Engineer: The target is a PilZ domain-containing protein from Nitrospirota.

Target sequence: MEKRHAKRIKSDLQCELVSRSLRYTGSIENIGEDGLSMTIPPTKTRVNIPVGMTFIVKFKGRSGDTHELQCRIVRPHKILPGKPVSDVGMEIIKRPPEYLEFLKTLKK

Starting binder sequence: PSPELLARAERMYEEHDRLWRDYQRAKKSGNPGEYRRAKRRFDAFYDKYESVVARIQELERRSQ

Analyst: Every structure and every shift in binding here is a computed prediction, with nothing measured at the bench.

Engineer: The first design makes Y49L and E50R in the binder's second helix. What do the old residues touch, and what happens?

Analyst: The starting binder has no reliable placement on the target, so I can't assign them contacts. The pair gives a predicted loss. It removes an aromatic ring and reverses a charge, but the variant isn't reliably placed either, so the cause stays open.

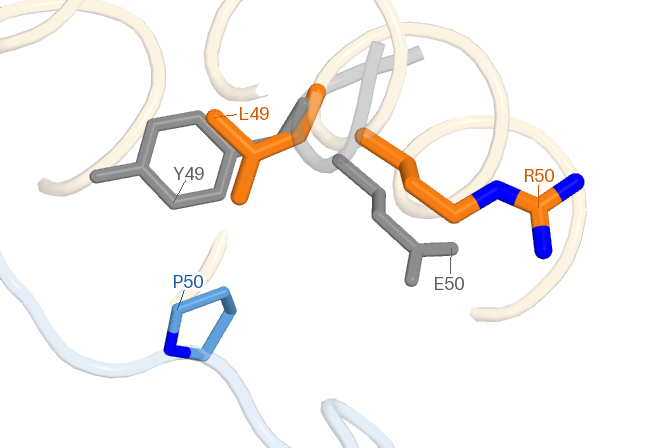
Y49L and E50R near target P50, with the old binder laid onto the new pose, old side chains in gray, new ones in orange and target residues in blue. In every panel, a dashed line is a polar contact in that particular model; the description keeps to bonds found in a majority of the models.

Engineer: What about Y49G alone, again from the start?

Analyst: Predicted binding falls, and the placement remains uncertain. Glycine gives up the whole side chain and tends to loosen a helix, and either could matter.

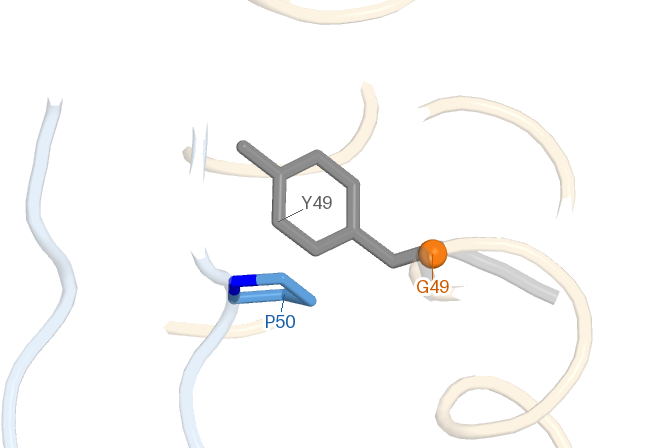
Y49G near target P50, with the old binder laid onto the new pose.

Engineer: And A54V, in the same helix?

Analyst: That is a predicted loss too. Valine is bulkier and less suited to a helix than alanine, though I have no dependable contacts to test that explanation against.

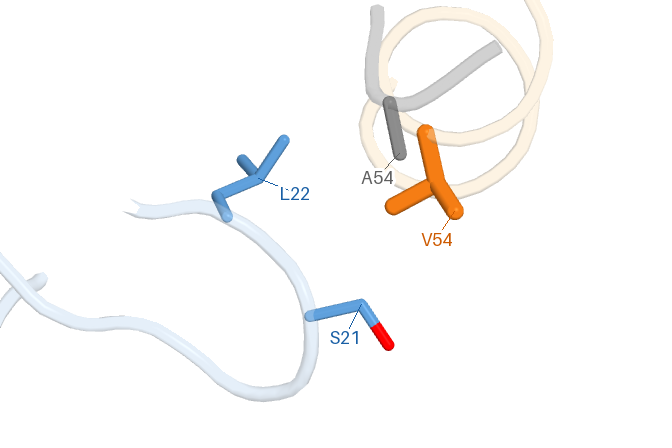
A54V with target S21 and L22.

Engineer: Suppose Y46H and Q57M go in together, both in the second helix.

Analyst: The prediction is essentially unchanged. A smaller ring and a less polar side chain leave the binder without a settled position, and neither is kept.

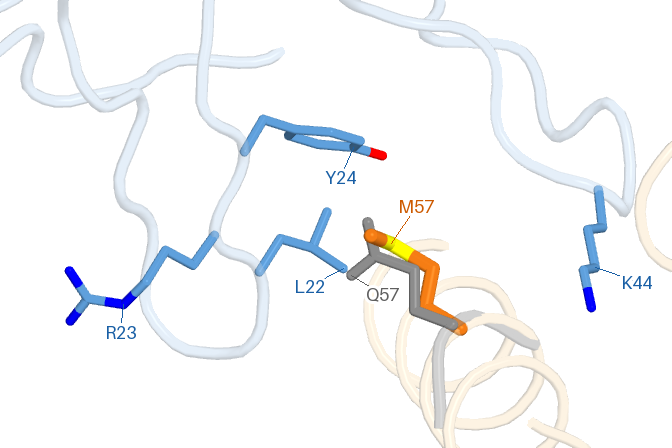
Q57M with target L22, R23, Y24 and K44.

Engineer: How does E60K fare, near the end of that helix?

Analyst: It comes out as a predicted loss. An acid becomes a base, which might be unwelcome near positive target residues, but the placement is too doubtful to say.

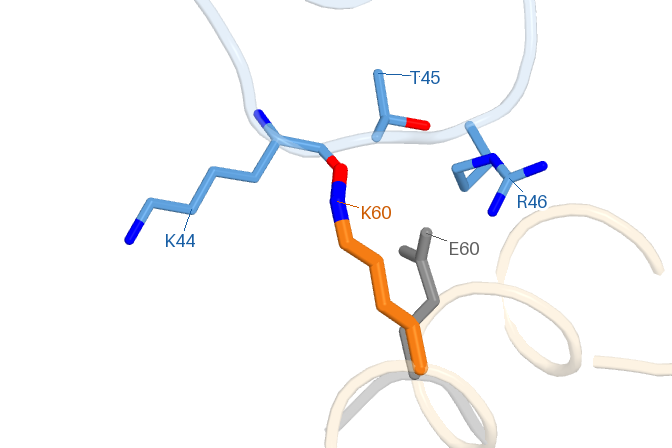
E60K near target K44, T45 and R46, with the old binder laid onto the new pose.

Engineer: In the binder's first helix, what do L6V and H16I do?

Analyst: Together they make no real difference to predicted binding. Shortening the leucine and trading histidine for a branched hydrocarbon yields no trustworthy interface. The starting sequence remains the best design so far.

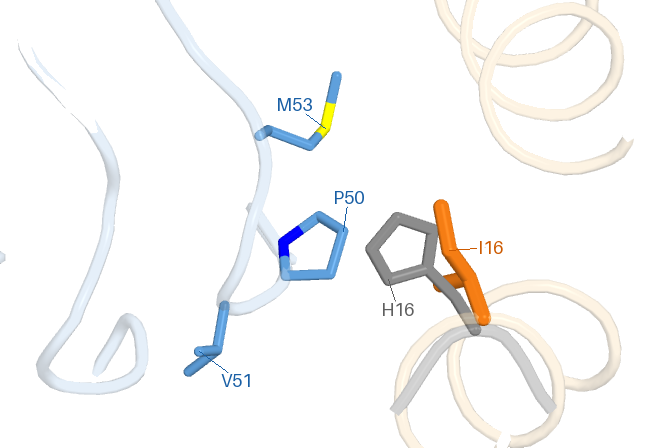
H16I with target P50, V51 and M53.

Engineer: What about S51D, replacing a small polar residue in the second helix with an acid?

Analyst: This brings a predicted gain, and the binder now has a credible position. Its D51 forms a salt bridge with R20 in a target loop. That charge pairing probably helps fix where the helix lies. S51D is carried forward in the best design so far.

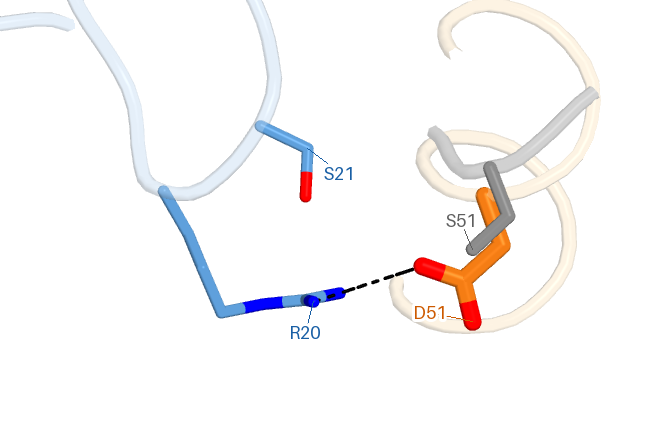
S51D with target R20 and S21.

Engineer: On that background, what does E60N do?

Analyst: Binder E60 rests against target K44 and T45 and hydrogen bonds to the T45 backbone. The change produces a predicted loss. N60 still touches K44 but loses T45, hydrogen bond included. Asparagine is shorter and neutral, so reach, charge or both may be missing.

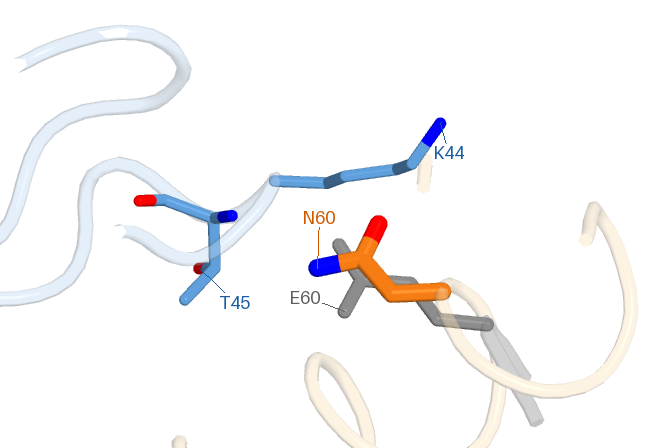
E60N with target K44 and T45.

Engineer: Then take W20I with E60S.

Analyst: W20, in the binder's first helix, lies against target V51, G52 and R72, while E60 holds the loop at target K44 and T45. The predicted loss is large, and the placement becomes unreliable. Isoleucine can't supply tryptophan's broad, flat surface, and serine lacks glutamate's reach. Both are plausible causes, and this design can't separate them.

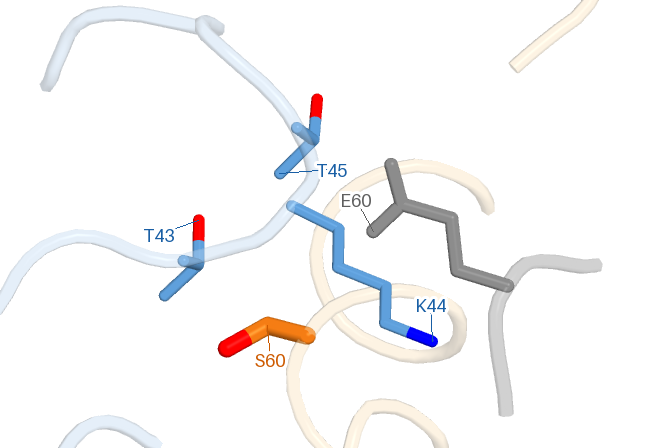
E60S near target T43, K44 and T45, with the variant laid onto the earlier design's pose.

Engineer: How about E50D together with Q57M?

Analyst: Binder E50 hydrogen bonds to target S19 and the backbone of R20 and S21, forms a salt bridge with R20, and nestles against that loop, including L22, and against M53. Binder Q57 only grazes target L22, R23 and Y24. The result is a predicted loss, with no dependable position left. I suspect the shortened acid, given how much E50 does, but the two changes are confounded.

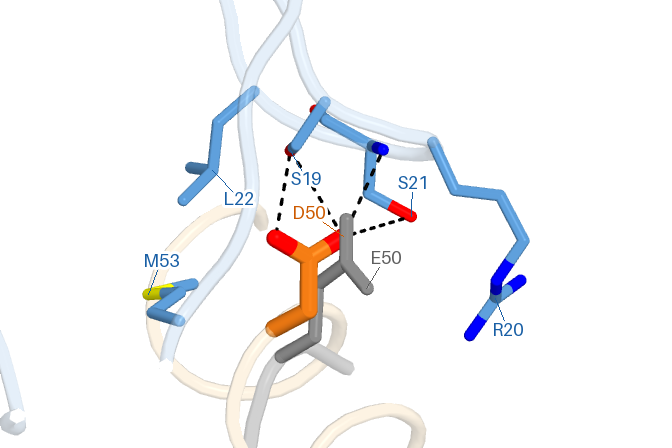
E50D with target S19, R20, S21, L22 and M53.

Engineer: And E50M by itself, at that same hydrogen-bonding position?

Analyst: Predicted binding drops, and the placement is again uncertain. Methionine has a similar length but no carboxylate to accept hydrogen bonds from the target loop. That suggests filling the space isn't enough.

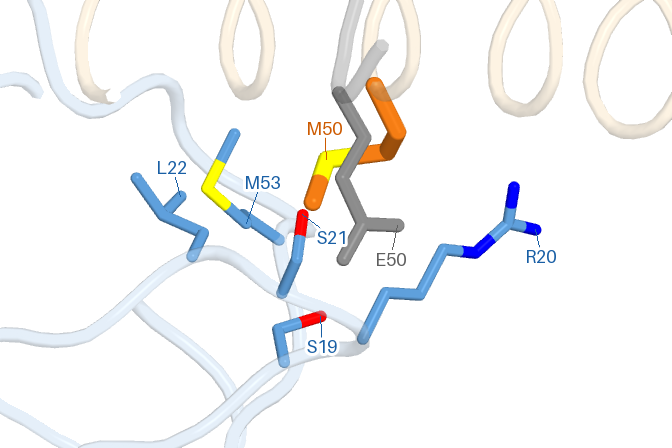
E50M with target S19, R20, S21, L22 and M53.

Engineer: What happens with D51V, where the aspartate pairs with target R20?

Analyst: A predicted loss follows, and the binder no longer sits reliably. Valine can't make a salt bridge. Neither it nor the original serine supports a settled position, which points to the value of negative charge here.

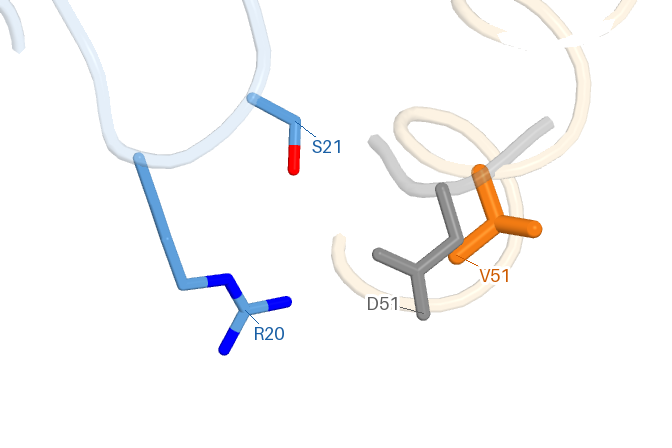
D51V with target R20 and S21.

Engineer: What do Y13K and H16F do in the first helix of the S51D design?

Analyst: Binder Y13 leans on target N48 and P50. Binder H16 touches target P50 and hydrogen bonds to the V51 backbone. The pair delivers a large predicted gain. K13 keeps only the N48 contact, while F16 gives up the hydrogen bond and lies against P50 and M53. Elsewhere, binder Y46 gains a hydrogen bond to target T54, and binder I56 leaves target V47.

A nonpolar ring may suit the proline and methionine surface better than histidine does. Still, neither change is tested alone, and the earlier design containing H16I shows no gain on the starting background. Both changes join S51D in the best design so far.

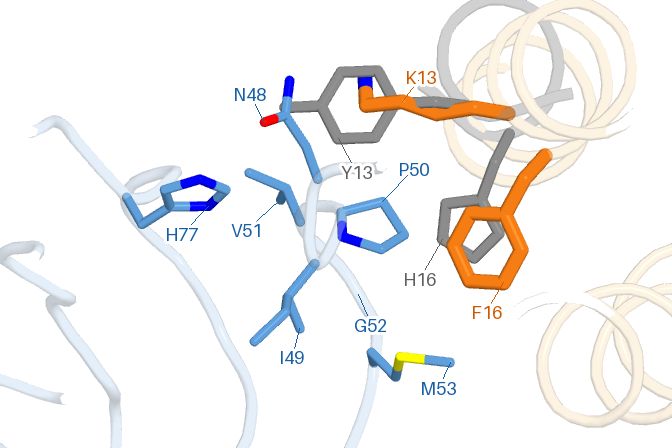
Y13K and H16F with target N48, P50, V51 and M53.

Engineer: From there, how do Y46E and V53L fare?

Analyst: Binder Y46 sits against target M53 and hydrogen bonds to both the side chain and backbone of T54. Binder V53 touches target L22. Together the changes give a predicted loss. E46 keeps M53 and the backbone bond but loses the bond to the T54 side chain, while L53 reaches target M53 as well as L22.

Contacts shift elsewhere too. The binder picks up target G52, V47 and a hydrogen bond to S21 through F42, I56 and D51, but its K13 loses target N48 and its Y49 loses V47 and N48. Removing the ring or enlarging the valine may nudge the helices into a poorer fit.

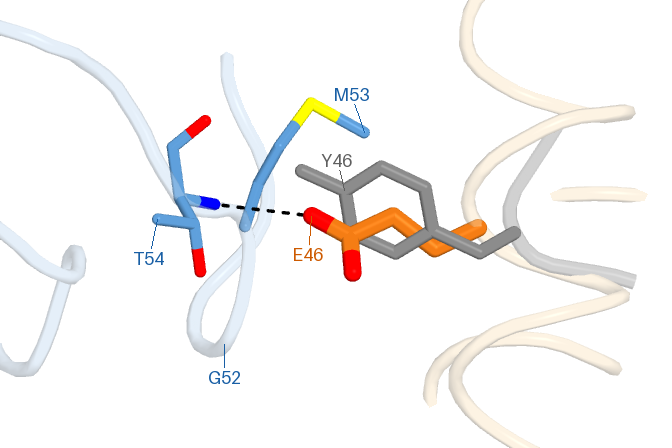
Y46E with target G52, M53 and T54.

Engineer: What about E50D alone, on the best design so far?

Analyst: Here binder E50 hydrogen bonds to target S19 and the backbone of R20 and S21, and touches S21, L22 and M53. Shortening it causes a large predicted loss. D50 makes a salt bridge with R20 and a hydrogen bond to S21, but loses S19, the backbone bonds and the close packing. Among other shifts, binder D47 loses its backbone hydrogen bond to target R20.

The charge is the same, so the likely issue is reach. Glutamate's extra carbon seems to place the carboxylate into the loop, and a salt bridge doesn't compensate.

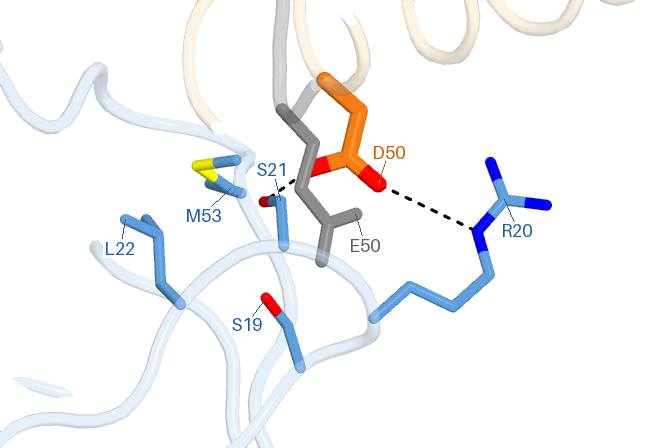
E50D with target S19, R20, S21, L22 and M53.

Engineer: And D47P with E50T?

Analyst: Binder D47 rests against target R20, with a salt bridge and a hydrogen bond from its own backbone, and E50 grips the same loop. The prediction shows a large loss, and no reliable placement survives. Both acids are gone, proline tends to disrupt a helix, and threonine is short. Any of these could contribute.

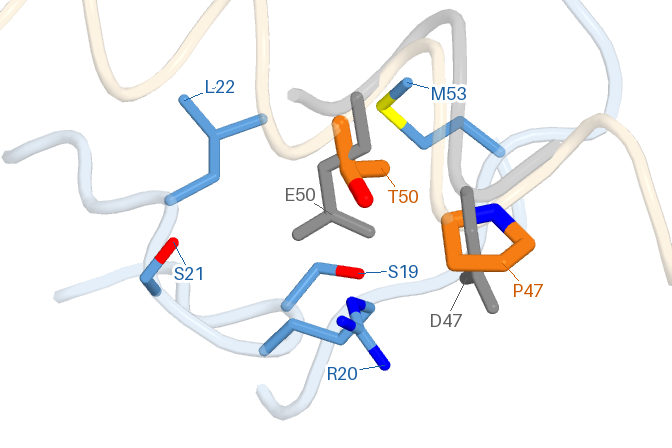
D47P and E50T with target S19, R20, S21, L22 and M53.

Engineer: Which design is best overall?

Analyst: The one carrying Y13K, H16F and S51D. It shows a large predicted gain over the start and has a confidently modelled interface.

Final binder sequence: PSPELLARAERMKEEFDRLWRDYQRAKKSGNPGEYRRAKRRFDAFYDKYEDVVARIQELERRSQ

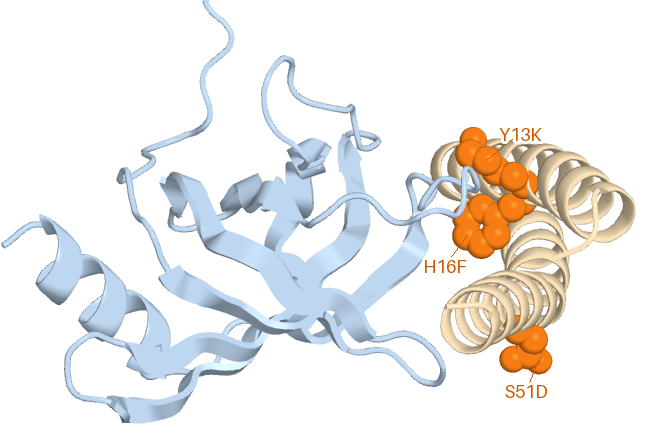
The whole final complex, with the target in pale blue, the binder in pale orange and side chains that differ from the start as orange spheres.

Engineer: So what does this target want from a binder?

Analyst: The predictions favor acids facing the target loop from S19 to L22. The binder's position 50 wants glutamate, with both the length and the carboxylate to reach the loop's backbone. Aspartate at 51 pairs with target R20, as does D47, though D47 is never changed alone. Farther along, binder E60 is preferred for holding target K44 and T45.

They also favor aromatic side chains over the target stretch from V47 to T54. Binder F16 and Y49 cover P50 and M53, W20 covers V51, G52 and nearby R72, and Y46 bonds to T54. Of these, only Y49 is changed alone, and the support for F16 is shared with K13. Smaller contacts complete the interface, with binder V53, A54, I56 and Q57 meeting target L22, S21, T45 and Y24, respectively.

The predictions argue against shortening or neutralizing E50, removing the charge at 51, and putting asparagine or lysine at 60. With less certainty, they also disfavor stripping away the aromatic rings, enlarging A54, or placing glycine or proline in the binder's second helix.